# Fitting a minibinder to a NifU-family iron-sulfur assembly protein

The target was a NifU-family protein of the SUF iron-sulfur assembly system from Spirochaetales, or possibly one domain of it.

Target sequence: MSDTFENLYEEIIRDHYKNPRYKKPLDNLPYVQNPSCGDKVRVAIIVGADGRITEAAFDGTGCSISMSSADVLAELLQGKTPQEAKAMVELFLAVLRGEKDVAELDTLGDAIAFQGVARLPVRLKCAALSWRAALEQLEKLM

Starting minibinder, 70 residues: PSILEELARLFAVYLIDIESEADYVRRANRELREMVRRGQISPDEAAEFRGSLREYWAEKRRREAARAAQ

Folding the sequences together gives this model.
Amino acid sequence: MSDTFENLYEEIIRDHYKNPRYKKPLDNLPYVQNPSCGDKVRVAIIVGADGRITEAAFDGTGCSISMSSADVLAELLQGKTPQEAKAMVELFLAVLRGEKDVAELDTLGDAIAFQGVARLPVRLKCAALSWRAALEQLEKLM
Amino acid sequence: PSILEELARLFAVYLIDIESEADYVRRANRELREMVRRGQISPDEAAEFRGSLREYWAEKRRREAARAAQ
């Protein structure tokens, strides 16, 4: 459709969707679901002895946006403390709600690729799903 | 950039890897309806963009038909 320099964001999303690095079966966790489209995701966060996340992983089914967003999230959380991770998750969700400027995503790695999704009200829910699931897990760890 | 160009950019990035025309049009129309409801675009702008989508898919079908005939 459009041919623009935004090809970078499209490539980031496609790569995380087609070649996820942090997707694996998580049989002992409940899914978080998007009731409007049937997407479902679950996120596991494991903290090591040093207090830092040693594993963040996801499982689920859904559209390219929900699955790529989950892989970007999992990548971002590696090596973070739960406190750092929670702040990052809250920032991303605040940006999608319009409570923070999209420029704030510059600090969240490949999550910058989702800056325009806040303008697509149905896709916004897809992008947010895994981050909401991660917030639930992080709150349990704290 | 025009609203049509902005919508084209958003949809190109965020409705990727939808290979079926029917699925793409259904998802695009859902977004456009909600955007109109929220006042992000006018009904006329949504209708104009839907026309651009029809042209895009018509051209894609023509290209695929030509390739299959080789």
């Amino acid at each position: 459709m459009s041919d623009t320099f935004e090809n970078l964001y499209e490539e980031i999303i496609r790569d995380h969707y087609k070649n996820p690095r942090y997707k694996k079966p998580l049989d002992n966790l409940p899914y978080v679901q998007n009731p409007s489209c049937g997407d479902k995701v679950r996120v596991a966060i494991i903290v090591g002895a040093d207090g830092r996340i040693t594993e963040a992983a996801f499982d689920g089914t859904g559209c390219s946006i929900s699955m790529s967003s989950a892989d970007v999230l999992a990548e971002l959380l590696q090596g973070k403390t739960p406190q750092e991770a929670k702040a990052m998750v809250e920032l991303f969700l605040a940006v999608l709600r319009g409570e923070k400027d999209v420029a704030e995503l510059d600090t969240l790695g490949d999550a910058i690729a989702f800056q325009g999704v806040a303008r697509l009200p149905v896709r916004l829910k897809c992008a947010a799903l895994s981050w909401r699931a991660a917030l639930e897990q992080l709150e349990k760890l704290m | 950039p025009s609203i049509l160009e902005e919508l084209a950019r958003l949809f190109a990035v965020y409705l990727i890897d939808i290979e079926s025309e029917a699925d793409y049009v259904r998802r695009a129309n859902r977004e456009l309806r909600e955007m109109v409801r929220r006042g992000q675009i006018s009904p006329d702008e949504a209708a104009e963009f839907r026309g651009s989508l029809r042209e895009y898919w018509a051209e894609k079908r023509r290209r695929e038909a030509a390739r299959a005939a080789q």

The site was mostly helical. It combined the target's Glu6 to Tyr17 stretch, Cys63 to Ile65, and Ala113 to Lys125, where Arg119 and Arg123 flanked the nonpolar Leu120, Pro121 and Val122. The binder met it with helix 1, the following loop and helix 2, and all mutations were in the binder. The structures and effects on binding are a prediction model's presumably reasonable guesses, not measurements.

## 1. Glutamate 31 to aspartate

Shortening glutamate 31 to aspartate reduced predicted binding relative to the start. Glu31 had rested against the target's Leu120, Val122 and Arg123, hydrogen-bonding to the backbone of the latter two. The mutant could not be placed reliably, but aspartate may have been too short to reach that backbone.

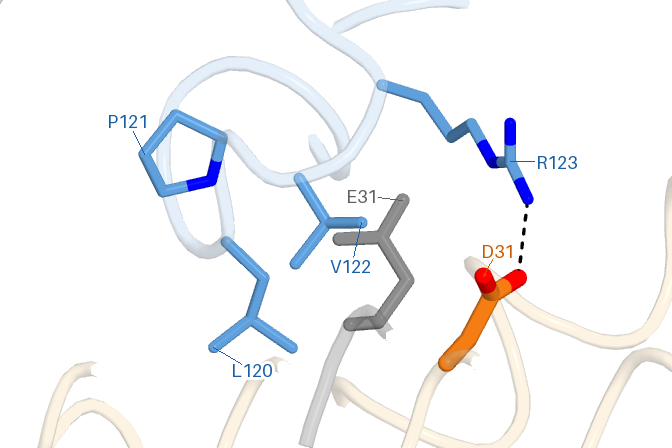
Glutamate 31 to aspartate beside target Leu120 to Arg123, with the old side chain gray, the new one orange and target residues blue. These views use one predicted model apiece and draw its polar contacts as dashes; the description keeps to bonds found in a majority of the models.

## 2. Aspartate 17 to serine, glutamate 31 to arginine

This mutant came out far behind in the prediction, with no dependable pose. Asp17 had formed a salt bridge with the target's Arg14 and touched its Tyr17. Serine gave up that charge, while arginine could not accept Glu31's hydrogen bonds; either mutation might have been responsible.

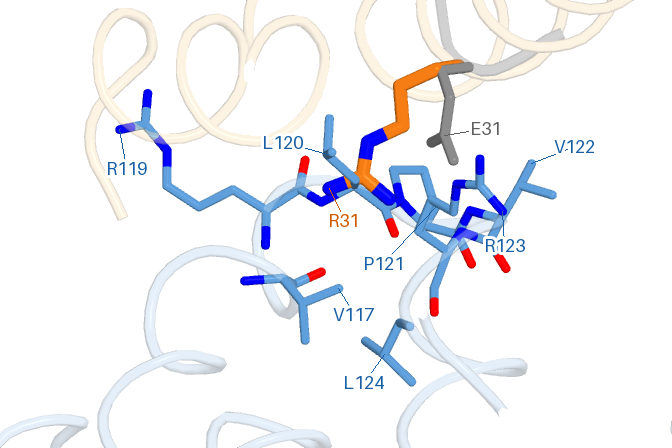
Glutamate 31 to arginine, overlaid on the earlier pose near target Leu120, Val122 and Arg123.

## 3. Phenylalanine 11 to methionine

Changing phenylalanine 11 to methionine greatly improved predicted binding and gave a new running best. Both side chains leaned from helix 1 onto the target's Leu120, where flexible methionine perhaps fitted more easily. Elsewhere, binder Ile16 and Asp17 gained contact with target Ser64, although Tyr14's backbone lost its hydrogen bond to target Arg123.

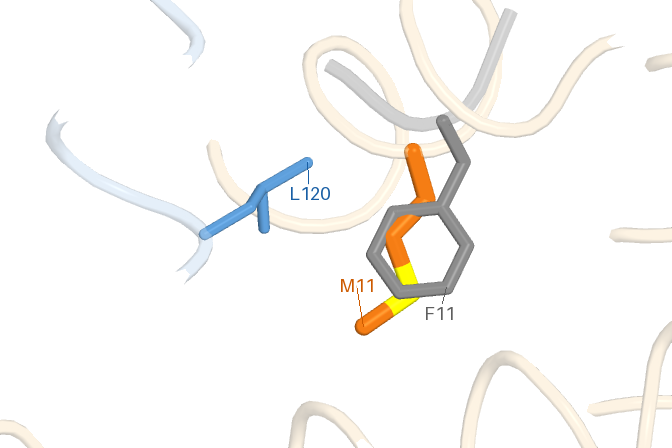
Phenylalanine 11 to methionine beside target Leu120.

## 4. Glutamate 31 to leucine

With leucine here, the mutant ranked far worse. In the running best, Glu31 made a salt bridge with the target's Arg123 as well as its backbone hydrogen bonds. Leucine could supply neither, and its pose was uncertain, suggesting that nonpolar bulk was not enough.

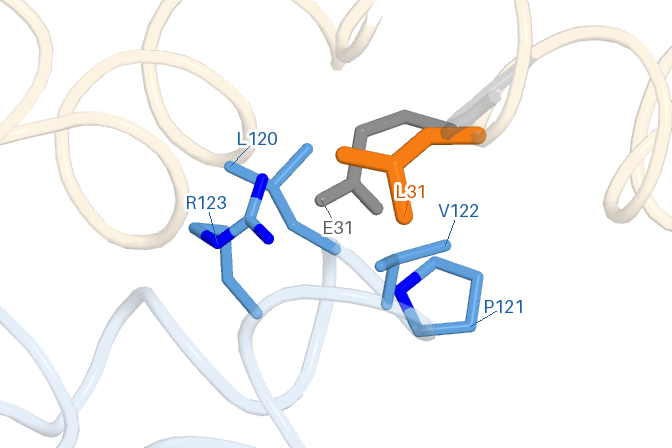
Glutamate 31 to leucine, overlaid on the earlier pose near target Leu120 to Arg123.

## 5. Glutamine 40 to methionine

Predicted binding was essentially unchanged, so glutamine stayed. This loop residue exchanged a hydrogen bond to the backbone of target Arg119 for packing against Arg119 and Pro121, apparently an even trade.

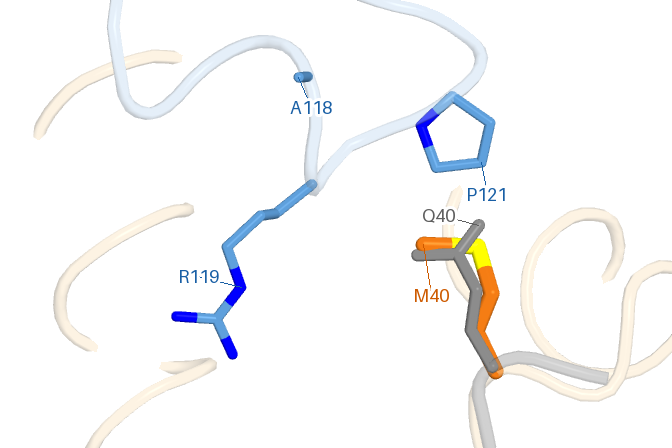
Glutamine 40 to methionine near target Ala118, Arg119 and Pro121.

## 6. Arginine 38 to alanine

Trimming arginine 38 to alanine left the ranking about level, and the mutation was dropped. On helix 2, Arg38 had covered the target's Pro121 but sat near its positive Lys125. Alanine reached neither, so lost packing and relieved repulsion may have cancelled.

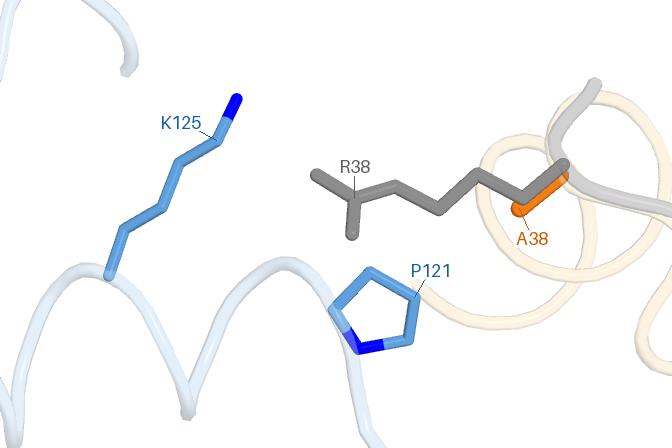
Arginine 38 to alanine near target Pro121 and Lys125.

## 7. Isoleucine 16 to proline

The proline mutant ranked alongside the running best without replacing it. Both residues lay against the target's Ser64 and Ile65, so the loop seemed to accept the rigid ring without benefiting from it.

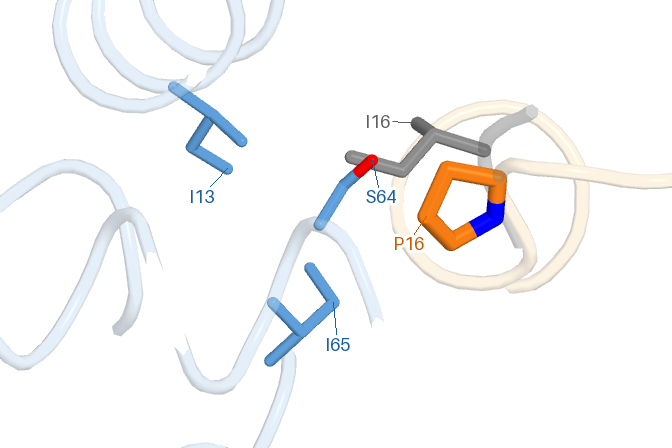
Isoleucine 16 to proline near target Ile13, Ser64 and Ile65.

## 8. Arginine 30 to glutamate

This charge reversal came out ahead in the prediction and became the running best. Arg30, on helix 2, had touched the target's Val122 while holding a positive charge near its Arg123. Glutamate only grazed them, so the benefit was probably electrostatic.

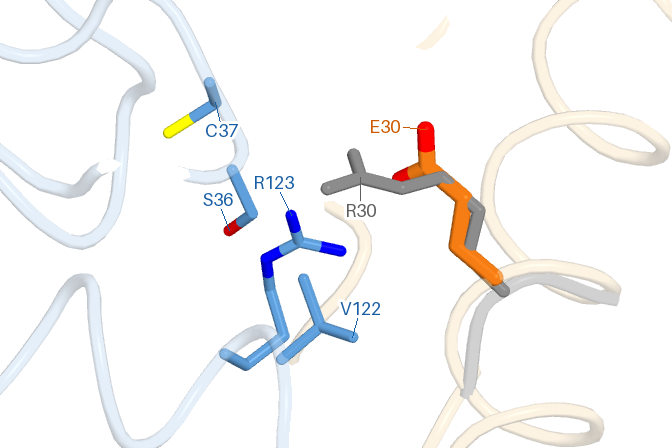
Arginine 30 to glutamate near target Ser36, Cys37, Val122 and Arg123.

## 9. Tyrosine 14 to phenylalanine, glutamate 31 to aspartate

Together these mutations sharply reduced predicted binding, and no trustworthy pose emerged. Phenylalanine lacked the hydroxyl that had bonded to the backbone of target Ala113 and Gly116, while aspartate shortened the reach toward target Val122 and Arg123. Mutant 1 made aspartate a suspect, but the pair did not separate the effects.

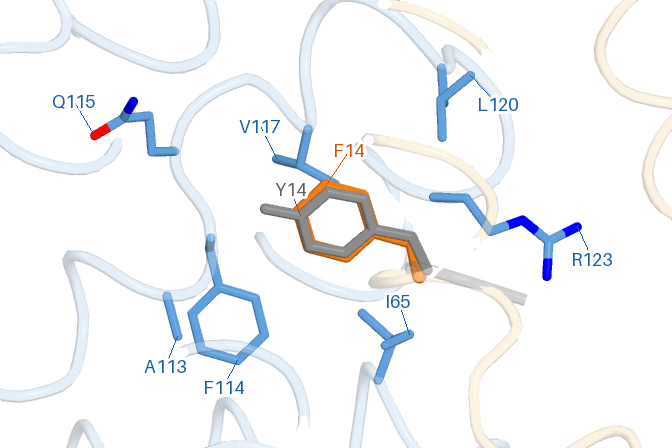
Tyrosine 14 to phenylalanine near target Ile65, Ala113, Val117 and Leu120.

## 10. Proline 43 to alanine

Mutating proline 43 to alanine made no real difference to the ranking, and proline remained. Neither residue made lasting contact with the target from this position in helix 3.

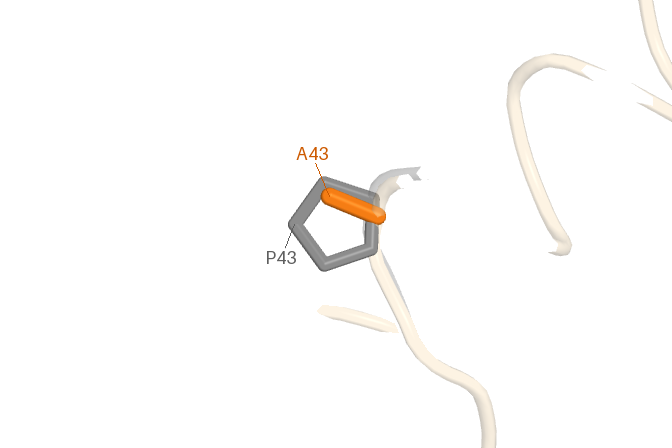
Proline 43 to alanine, with no target residue close enough to draw.

## 11. Leucine 10 to aspartate

This mutant came out about even in the prediction and was not kept. From helix 1, Leu10 had lain across the target's Gly116, Arg119 and Leu120. Aspartate still touched Leu120 and formed a salt bridge with Arg119, but binder Glu6 lost its own bridge to that arginine, so one acid seemingly just replaced another.

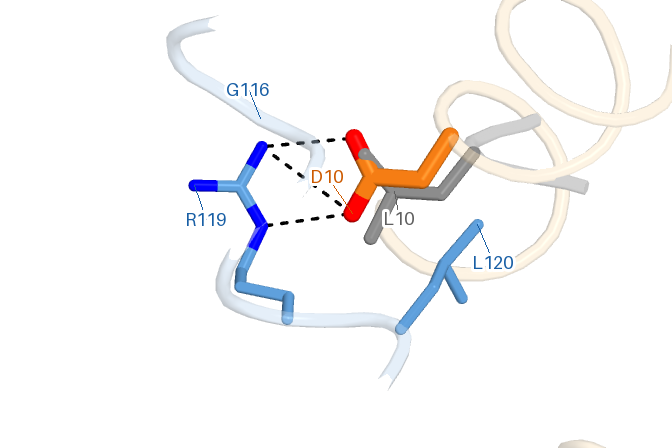
Leucine 10 to aspartate beside target Gly116, Arg119 and Leu120.

## 12. Valine 13 to leucine, glutamate 30 to arginine

The pair left predicted binding about the same, and the running best stood. Val13 had touched the target's Glu6 and Glu10; leucine touched its Tyr9 and Glu10. The restored Arg30 again met target Val122. Since glutamate had ranked better there, leucine may have offset the reversal, though it was not tested alone.

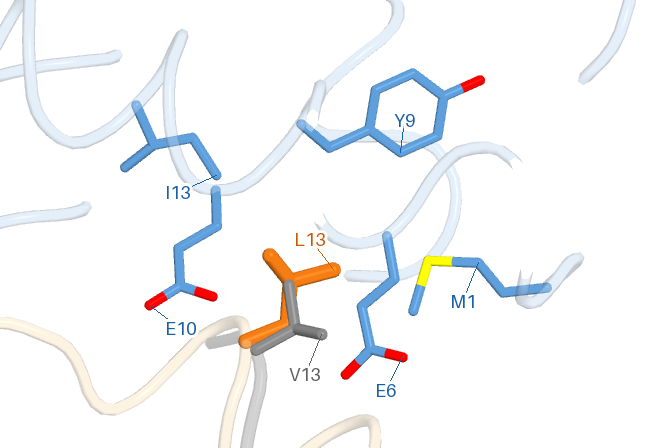
Valine 13 to leucine near target Glu6, Tyr9, Glu10 and Ile13.

## 13. Tyrosine 14 to phenylalanine

On its own, this mutation left predicted binding practically unchanged, and tyrosine was retained. The ring stayed among the target's Ile13, Phe114, Gly116, Val117 and Leu120 and added Ile65, while the hydroxyl's hydrogen bonds disappeared. Ring packing therefore seemed sufficient, which pointed further to Asp31 as the trouble in mutant 9.

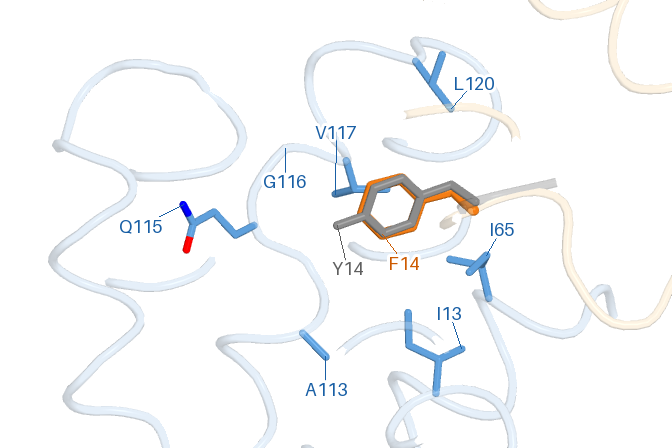
Tyrosine 14 to phenylalanine among target Ile13, Ile65, Gly116, Val117 and Leu120.

## 14. Leucine 15 to phenylalanine, arginine 27 to glutamate

This mutant ranked better, and both mutations passed into the running best. Phe15, like the leucine before it, lay against the target's Arg123. Arg27 had only brushed that arginine, whereas Glu27 formed a salt bridge with it, as binder Glu31 lost its own. An aromatic ring and a carboxylate both suit arginine, so neither could be credited alone.

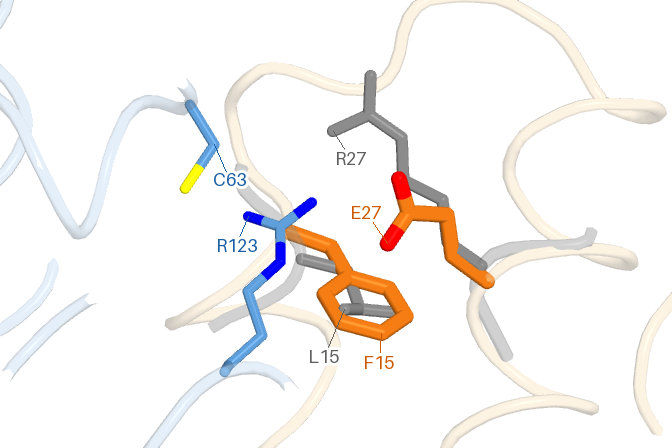
Arginine 27 to glutamate and leucine 15 to phenylalanine near target Cys63 and Arg123.

## 15. Tyrosine 14 to phenylalanine, arginine 67 to glutamate

Predicted binding was reduced by this combination. Phe14 kept the ring's packing but lost the hydroxyl's bonds. On helix 3, Arg67 had formed a salt bridge with the target's Glu11, whereas Glu67 put a negative charge near its Glu10. Because phenylalanine had been tolerated earlier, the charge reversal was the likelier cause.

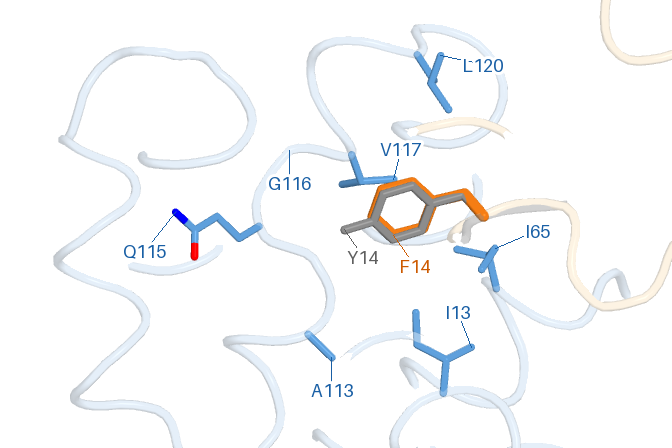
Tyrosine 14 to phenylalanine near target Ile13, Ala113, Gly116 and Leu120.

## 16. Isoleucine 3 to glutamate

The ranking hardly moved, and isoleucine stayed. Early in helix 1, Ile3 had only skimmed the target's Arg119, and glutamate found no steady partner, so little appeared to depend on this position.

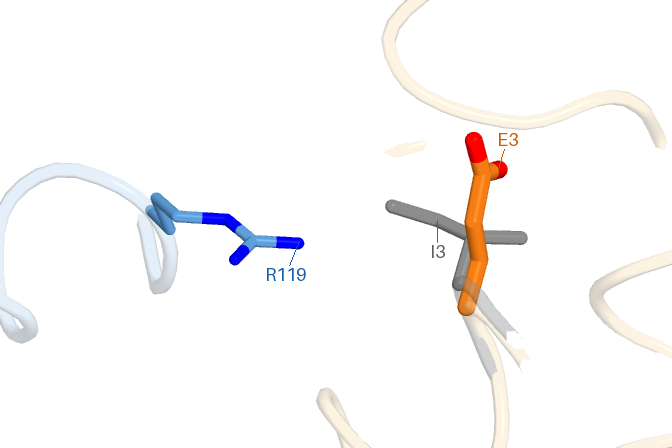
Isoleucine 3 to glutamate near target Arg119.

## 17. Phenylalanine 15 to glutamine, arginine 67 to alanine

This mutant fell behind in the prediction. Glutamine scarcely reached the target's Arg123, where Phe15 had packed, and alanine lost Arg67's contacts with target Glu11 and Arg14. Either loss could have mattered, and a new salt bridge from binder Arg9 to target Glu6 evidently did not compensate.

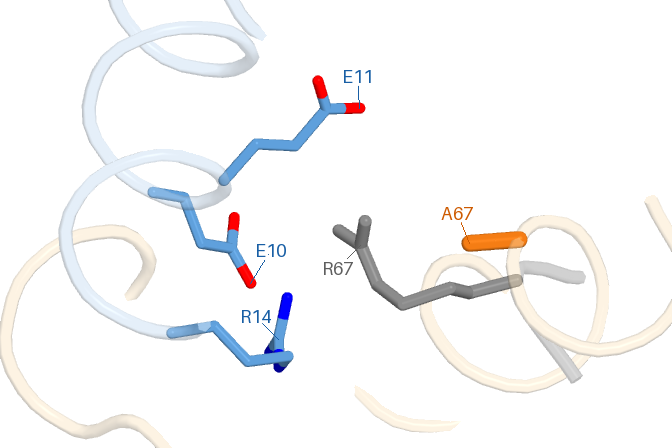
Arginine 67 to alanine near target Glu10, Glu11 and Arg14.

## The overall best and what this target wants

Mutant 14 was the overall best, carrying Met11, Phe15, Glu27 and Glu30. It ranked far better than the start, and its interface was predicted with confidence.

Final sequence: PSILEELARLMAVYFIDIESEADYVREANEELREMVRRGQISPDEAAEFRGSLREYWAEKRRREAARAAQ

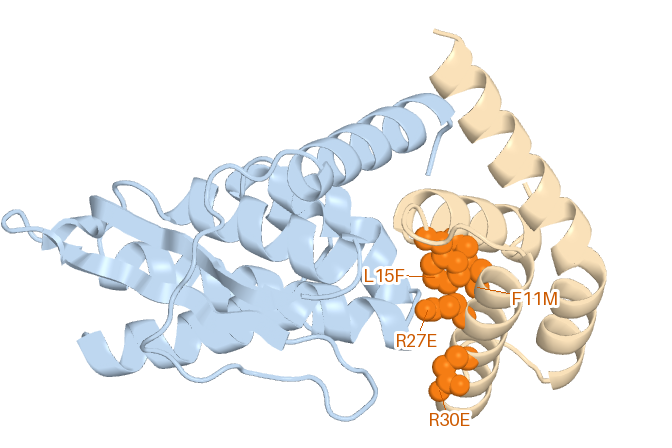
The final complex, with the target pale blue, the binder pale orange and side chains that differ from the start as orange spheres.

The predictions favored glutamate at binder position 31, apparently for its ability to reach and hydrogen-bond to the backbone of target Val122 and Arg123. Every mutant with aspartate, leucine or arginine there ranked lower. Against target Leu120, they strongly preferred methionine to phenylalanine at position 11, while either tyrosine or phenylalanine at 14 could fill the neighboring nonpolar patch.

Around target Arg123, the predictions favored acids over arginines: Glu30, and Glu27 together with an aromatic Phe15. Near target Glu10 and Glu11, they suggested keeping binder Arg67 and avoiding glutamate or alanine, though that evidence came only from paired mutations. The single substitutions tried at binder positions 3, 10, 16, 38, 40 and 43 were tolerated but brought no predicted gain.